The target is a DUF4145 domain-containing protein from Erythrobacteraceae.

Target sequence: MAIPEDLPPNIERFYLQGLENLAGQRWDAAGAMFRKTLDVATKLLDPENKKKNLFRRIEGLVASGLLTEAMGEWSHEIRLDGNDAVHDEEPETQEDGVAIQKFTEAFVRYSFSLPSLVAQNRAKRIEQDG

Starting minibinder sequence: SELEKVLAKIKEVLGDSEDSKKFAELVKKIEDAKNGLIAYARENGTNDAGVIEAIADVFMAAVAEAVENGVKPDELEDYFEAVERLLRRAAR

Modelled complex:
């Protein structure tokens, strides 16, 4: 899988750990690392909601316009909280790990890779004009 | 729809320029891929259509943001390819 570009180093490290565990078929560990990626990323993007759970932090980012409504709706379809009593009784499946990987990839590409691309292009044009 | 919104944004910012046409082509490619993958998911009895639509909508929003900020279509090509791969993986 291609690595999203221009991620903050700690976010990239957790994401890569998620991918490594997914490839190793360690679904619980993969899910934990992708949730950690989202945990750190959402707190960086909106530190005022750092005490709320991950799901509420994603809702806050949607409300402020930092995430799309489509991502907010998508977050309802995936297992974002690893301490759910149902999940405590049943291990994460491949389907669980793949689902959260897809969401996390879209999230970091939209929230970090895209803004970095925009910033790089803006800087290029200022240097060329000026 | 997200498709209508992004096409309107492209026209609003870029008019009938070559860049407008190139962005519209990227958007159309994702829309066509989305529709084909949703049809495949329905024929195979999977419930992936919502995720496929969400990924496509995220891409549409990304194009609108790119257009608004003066990004050129060729500068978005790697991003497009990454999202297209993600979209196709969503159908498996």
């Amino acid at each position: 899988m291609a690595i999203p570009e221009d991620l903050p180093p700690n976010i990239e490290r957790f994401y890569l750990q998620g991918l490594e565990n997914l490839a190793g078929q360690r679904w619980d560990a993969a899910g934990a690392m992708f949730r950690k990626t989202l945990d750190v990323a959402t707190k960086l993007l909106d530190p005022e909601n750092k005490k709320k759970n991950l799901f509420r932090r994603i809702e806050g980012l949607v409300a402020s316009g930092l995430l799309t409504e489509a991502m907010g709706e998508w977050s309802h379809e995936i297992r974002l909280d690893g301490n759910d009593a149902v999940h405590d009784e049943e291990p994460e499946t491949q389907e669980d790990g793949v689902a959260i990987q897809k969401f996390t990839e879209a999230f970091v590409r939209y929230s970090f890779s895209l803004p970095s691309l925009v910033a790089q292009n803006r800087a290029k044009r200022i240097e060329q004009d000026g | 729809s997200e498709l209508e919104k992004v096409l309107a944004k492209i026209k609003e910012v870029l008019g009938d320029s070559e860049d407008s046409k190139k962005f519209a082509e990227l958007v159309k490619k994702i829309e066509d891929a989305k529709n084909g993958l949703i049809a495949y998911a329905r024929e195979n009895g999977t419930n992936d259509a919502g995720v496929i639509e969400a990924i496509a909508d995220v891409f549409m929003a990304a194009v609108a943001e790119a257009v608004e900020n003066g990004v050129k279509p060729d500068e978005l090509e790697d991003y497009f390819e990454a999202v297209e791969r993600l979209l196709r993986r969503a159908a498996r």

All structures and binding changes described here come from computational prediction, and none has been observed in an experiment.

The first mutant of the binder, E75L, gives a large predicted loss of binding. In the starting design, Glu75 on helix 4 hydrogen-bonds to the target's Asn121, which leucine's side chain cannot do. That bond may matter in this setting, but the mutant cannot be placed reliably on the target, so the cause is uncertain. The starting design remains the template.

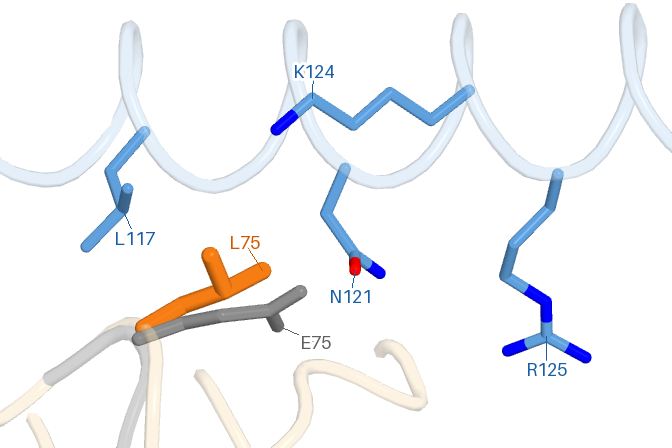
E75L beside the target's Leu117, Asn121, Lys124 and Arg125, with the old side chain in gray, the new one in orange and target residues in blue. These views use one predicted model apiece and draw its polar contacts as dashes; only those that persist from model to model count as bonds in the text.

With E65F, computed binding goes up. Glu65, on helix 3, lies against the target's Leu114, whereas phenylalanine reaches Pro115 and Val118 as well. These residues form a nonpolar patch, which probably suits an aromatic ring better than a carboxylate that prefers water. This mutant becomes the template.

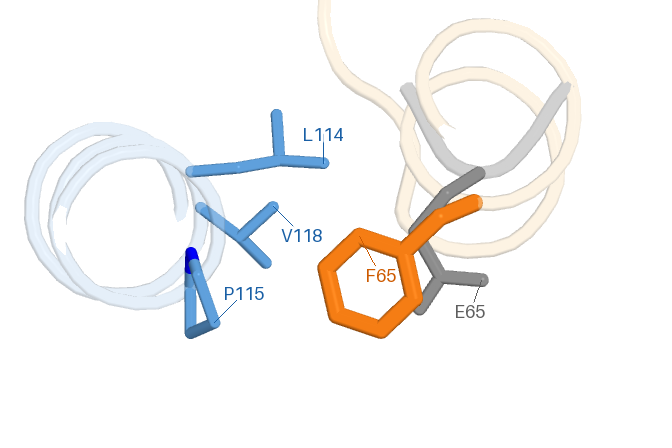
E65F with the target's Leu114, Pro115 and Val118.

A82L sends computed binding sharply down. Ala82, on helix 4, rests against the target's Arg109, and the leucine version yields no dependable complex. A plausible reading is that the gap fits a methyl group but not a larger, branched side chain. Ala82 stays.

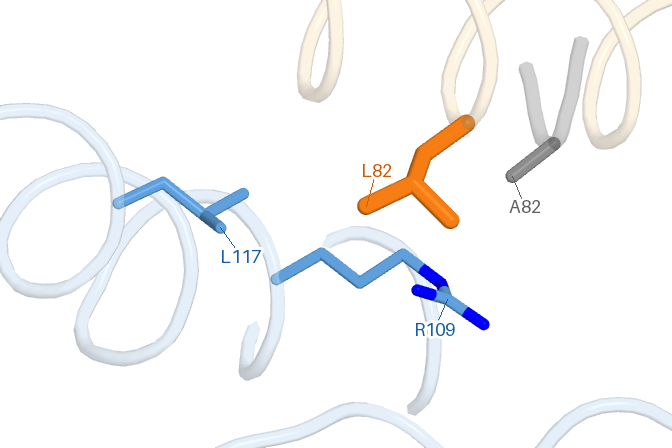
A82L with the target's Arg109 and Leu117.

The double mutant V58I/E75L brings a predicted gain. Val58, on helix 3, contacts the target's Met71 and Tyr110, and isoleucine, one carbon larger, also reaches Trp74. In the template, Glu75 has a hydrogen bond to the target's Asn121 and a salt bridge to its Arg125. Leu75 gives up both but still leans on Asn121. Elsewhere, the binder's Leu76 meets the target's Leu117, while the binder's Ala62 parts from the target's Tyr110.

Fuller filling of the hydrophobic site around position 58 is a reasonable explanation, though this mutant does not isolate it. Since E75L fared badly in the starting design, its effect seems to depend on the surrounding sequence, and Glu75's polar bonds are dispensable here. Both mutations enter the template.

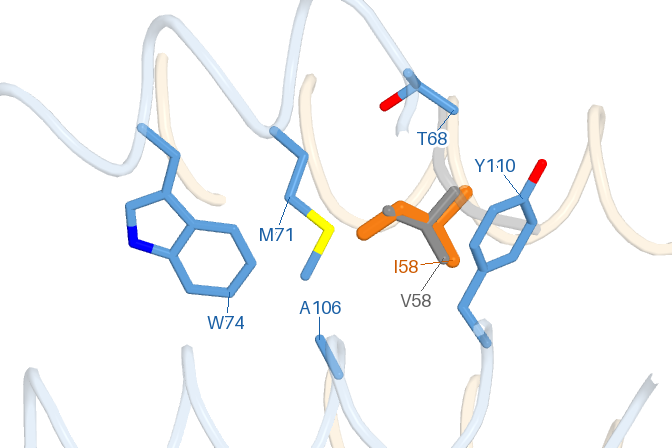
V58I with the target's Thr68, Met71, Trp74, Ala106 and Tyr110.

For A24E/A39D, the prediction is a large loss. Both positions are on the binder's helix 2, and neither has a lasting contact with the target before or after, so the contacts offer no explanation. Acidic side chains in place of helix-favoring alanines might disturb the binder's own fold. The pair is dropped.

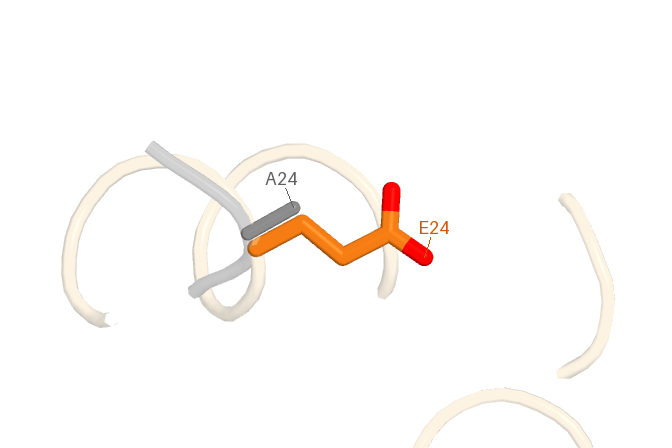
A24E, with no target residue near enough to be drawn.

Computed binding falls steeply with A41H/K72L. Position 41, on helix 2, stays clear of the target as either residue. Lys72, in the loop before helix 4, has no persistent contact, and leucine there only grazes the target's Asn121. The binder's Phe65 also loses the target's Pro115, which may contribute, but neither mutation can be singled out. The template is unchanged.

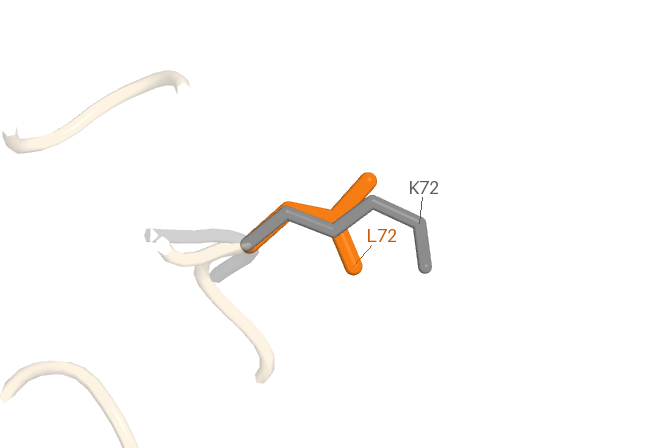
K72L, with no target residue within drawing range.

I58K/L76I produces a large predicted loss. The binder's Ile58 sits among the target's Met71, Trp74 and Tyr110, and its Leu76 lies against the target's Leu114 and Leu117. The mutant has no trustworthy bound arrangement. Burying a lysine's charge in a hydrophobic site is the likelier problem, although isoleucine's branch near the backbone could also spoil the fit at 76. Neither mutation is kept.

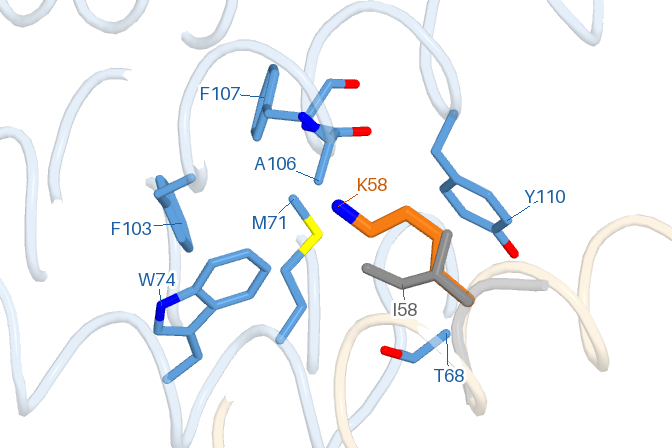
I58K, laid onto the template's pose, with target residues including Met71, Trp74, Phe103 and Tyr110.

Under D48K, computed binding goes down a long way. Position 48, on helix 3, makes no regular contact with the target as aspartate or lysine. Farther along the binder, Ala62 gains the target's Leu114, but Phe65 and Leu76 lose the target's Pro115 and Leu117, respectively. The charge reversal may act indirectly, perhaps because aspartate stabilizes the start of a helix better than lysine does. Asp48 is retained.

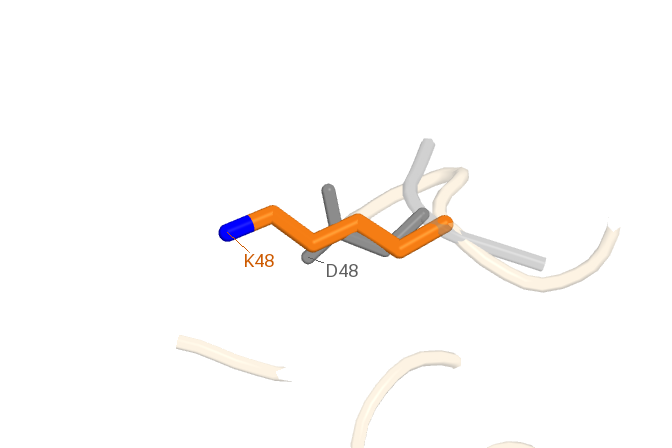
D48K, with no target residue close enough to show.

A large predicted loss follows A54R/L86I. Ala54, on helix 3, fits against the target's Ala70 and Trp74, while Leu86, on helix 4, contacts the target's Lys102, Glu105 and Ala106. No credible complex emerges for the mutant. Arginine may be too bulky for alanine's space, and isoleucine may not reproduce leucine's reach, but the two effects cannot be separated. The template stands.

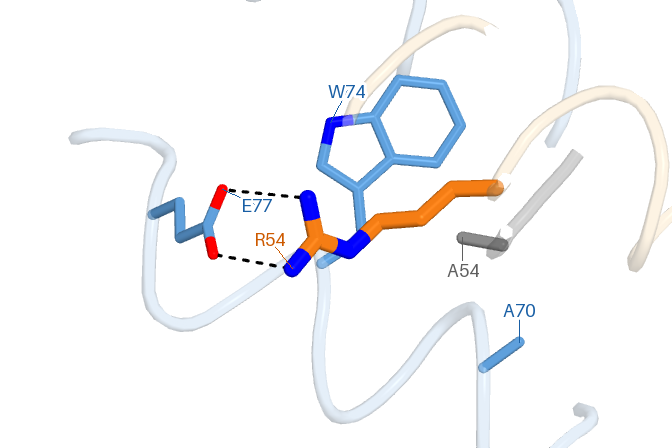
A54R with the target's Ala70, Trp74 and Glu77.

K72L on its own lowers computed binding greatly. Where the binder's lysine has no stable contact, leucine merely brushes the target's Arg125. The binder's Ala62 picks up the target's Leu114, and Phe65 again slips off the target's Pro115. The leucine seems to find little to bury itself against, and it may shift the loop unfavorably. This mutation could be enough to account for the result of A41H/K72L, and Lys72 stays.

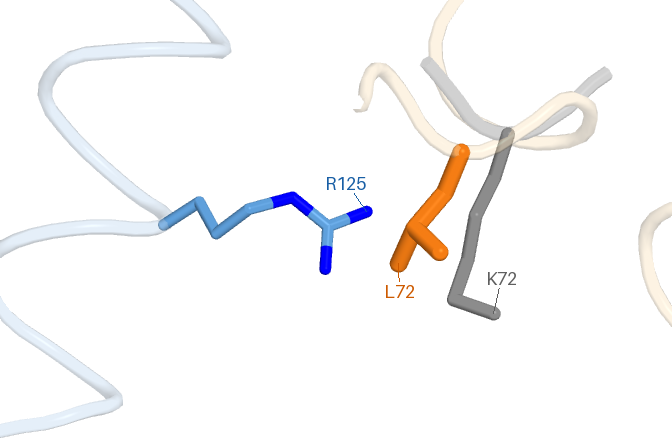
K72L with the target's Arg125.

Taken alone, A39D gives a steep drop in computed binding. This helix 2 position remains out of contact with the target, yet the interface shifts as it does with D48K: the binder's Ala62 gains Leu114, while Phe65 and Leu76 lose Pro115 and Leu117 on the target. Aspartate is a poor helix former, so an effect through the binder's fold is plausible. A39D could also explain the earlier A24E/A39D result, leaving the role of A24E unknown. Ala39 is kept.

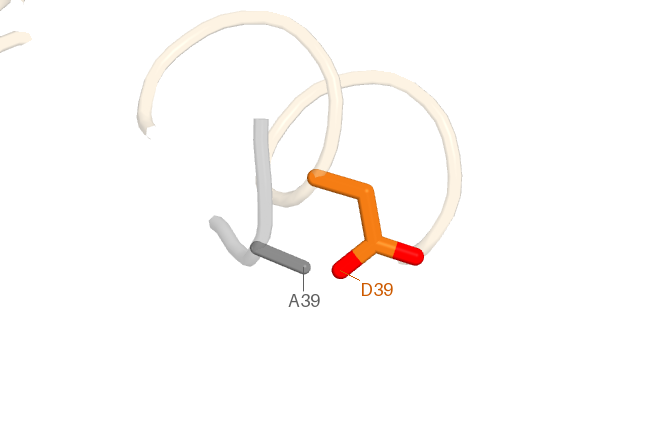
A39D, with no target residue near enough to appear.

With I55R/V71P, computed binding is far lower. Ile55, on helix 3, lies against the target's Trp74, and Val71, in the binder's loop, touches the target's Val118. The mutant's position on the target is too uncertain to read new contacts from. Arginine puts a charge at a hydrophobic contact and proline constrains the loop's backbone, so either could be responsible. Both are discarded.

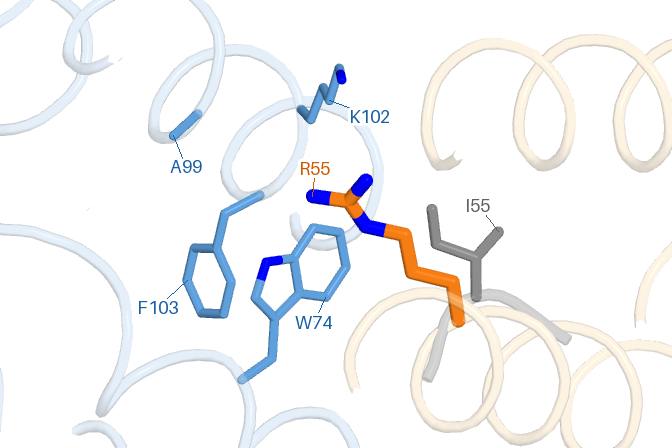
I55R, superposed on the template's pose, with the target's Trp74, Ala99, Lys102 and Phe103.

S17D/L26M yields a predicted gain. Neither position 17, in a loop, nor position 26, on helix 2, contacts the target consistently before or after. Elsewhere, the binder's Ala62 now meets the target's Tyr110 and Leu114, and the backbone of its Gly70 hydrogen-bonds to the target's Asn121. In exchange, the binder's Asn69 loses a hydrogen bond to the target's Arg122, and Leu76 and Leu86 lose the target's Leu117 and Glu105, respectively. These mixed changes do not clearly explain the gain, which may reflect a small adjustment of the binder's helices. The template takes on both mutations.

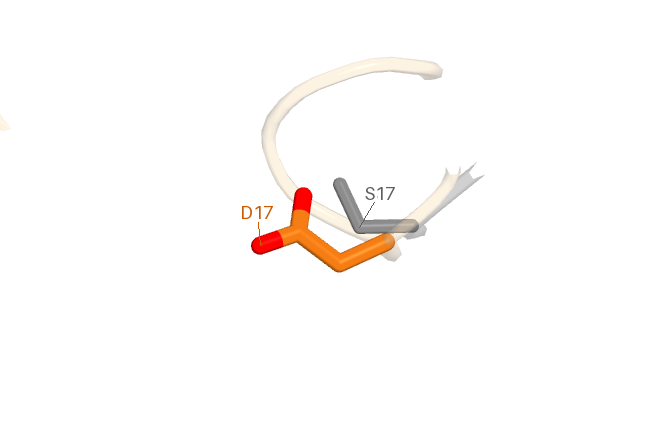
S17D, with no target residue in range to be drawn.

The prediction for N69E/L86E is a heavy loss. Asn69, at the end of helix 3, rests on the target's Val118, and Leu86 lies against the target's Lys102 and Ala106. The mutant gives no reliable complex. Both mutations put a carboxylate against nonpolar atoms, and the one at 86 might also be repelled by the target's nearby Glu105. Neither is carried forward.

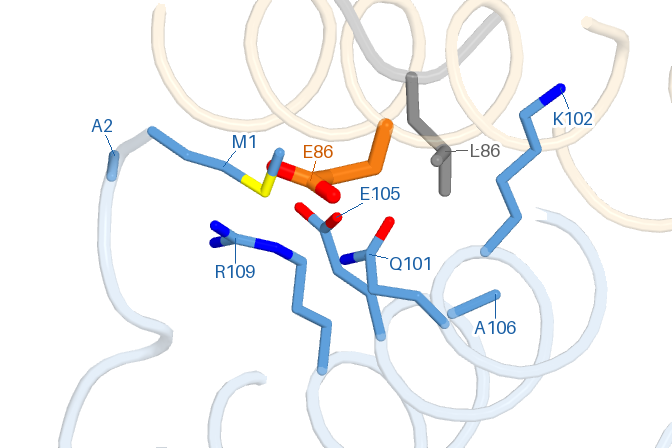
L86E, laid onto the template's pose, with target residues including Lys102, Glu105, Ala106 and Arg109.

Computed binding goes down sharply for K72N/Y79F. The binder's Lys72 only skims the target's Asn121 in this template, whereas Tyr79, on helix 4, is seated against the target's Arg109 and Leu114. The mutant cannot be positioned with confidence. Phenylalanine keeps the ring and removes only the hydroxyl, but the result does not show that the hydroxyl is needed, because position 72 is also sensitive to mutation. The template is retained.

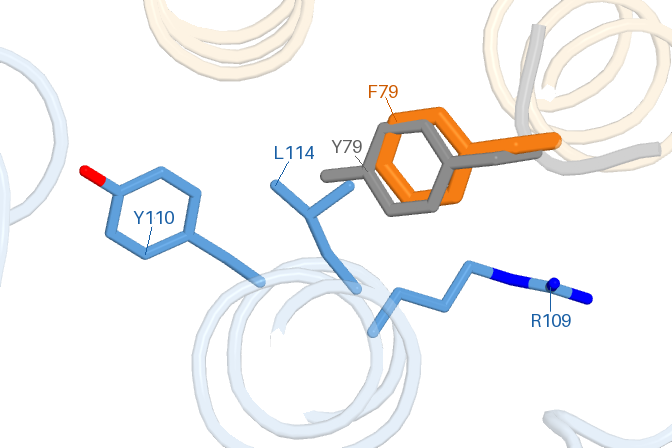
Y79F with the target's Arg109, Tyr110 and Leu114.

K72L/D78E results in a large predicted loss. Leu72 faintly touches the target's Arg125 as well as Asn121, which lysine already skims. On helix 4, Asp78 sits near the like-charged Glu5 of the target, and glutamate leaves that potential repulsion in place. The binder's Gly70 gains a backbone hydrogen bond to the target's Arg125, but Ala62, Phe65 and Val71 lose the target's Tyr110, Pro115 and Leu117, respectively. The pattern resembles the other K72L mutants, so D78E cannot be judged separately. Both are set aside.

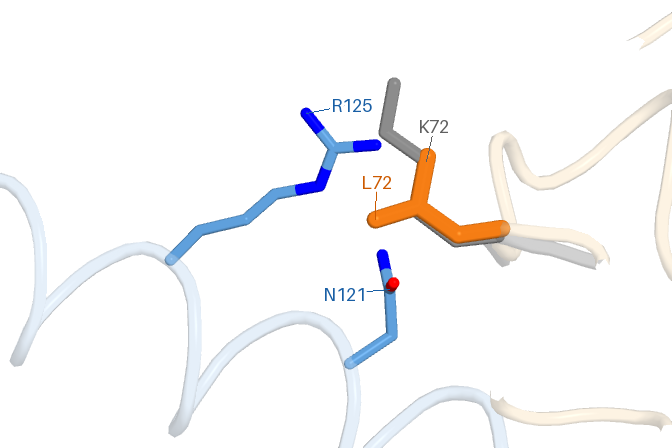
K72L with the target's Asn121 and Arg125.

The best design overall is S17D/L26M/V58I/E65F/E75L. It has a confidently modelled interface and shows a large predicted gain over the starting design.

Final sequence: SELEKVLAKIKEVLGDDEDSKKFAEMVKKIEDAKNGLIAYARENGTNDAGVIEAIADIFMAAVAFAVENGVKPDLLEDYFEAVERLLRRAAR

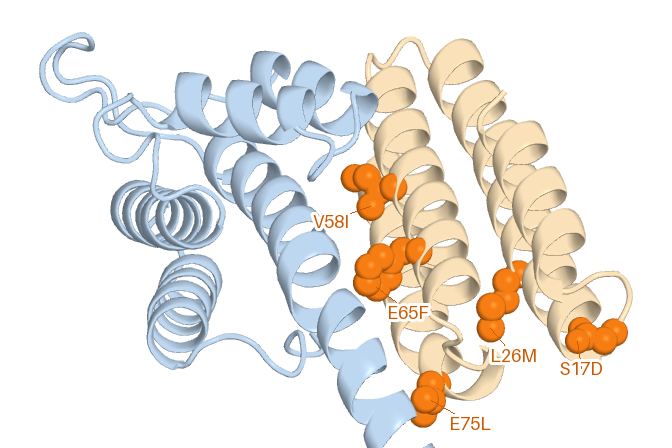
The final complex, with the target in pale blue, the binder in pale orange and the side chains that differ from the start as orange spheres.

For this target, the predictions favor a largely hydrophobic face built from the binder's helices 3 and 4. On helix 3, Val51, Ala54, Ile55 and Ile58 gather around the target's Trp74, with Ile58 also reaching Met71 and Tyr110, and the small Ala61 and Ala62 lie against that tyrosine. The clearest single improvement is an aromatic ring at binder position 65, covering the target's Leu114, Pro115 and Val118. The binder's Asn69 and Val71 extend the cover over Val118.

On helix 4, the favored design has Tyr79 and a small residue at 82 against the target's Arg109, and Leu86 against its Lys102 and Ala106. The binder's Arg89 supplies a hydrogen bond to the target's Gln101 and a salt bridge to its Glu105, though it is never varied. Leucine at 75 is favored only in combination with Ile58 and Phe65.

The predictions argue against extra bulk at binder position 82 and against replacing Lys72, especially with leucine. They also disfavor new charges at 54, 55, 58, 69 and 86, although that evidence comes only from double mutants. Positions that do not touch the target still need care: A39D and D48K each cause a large predicted loss, while Asp17 and Met26 together raise computed binding.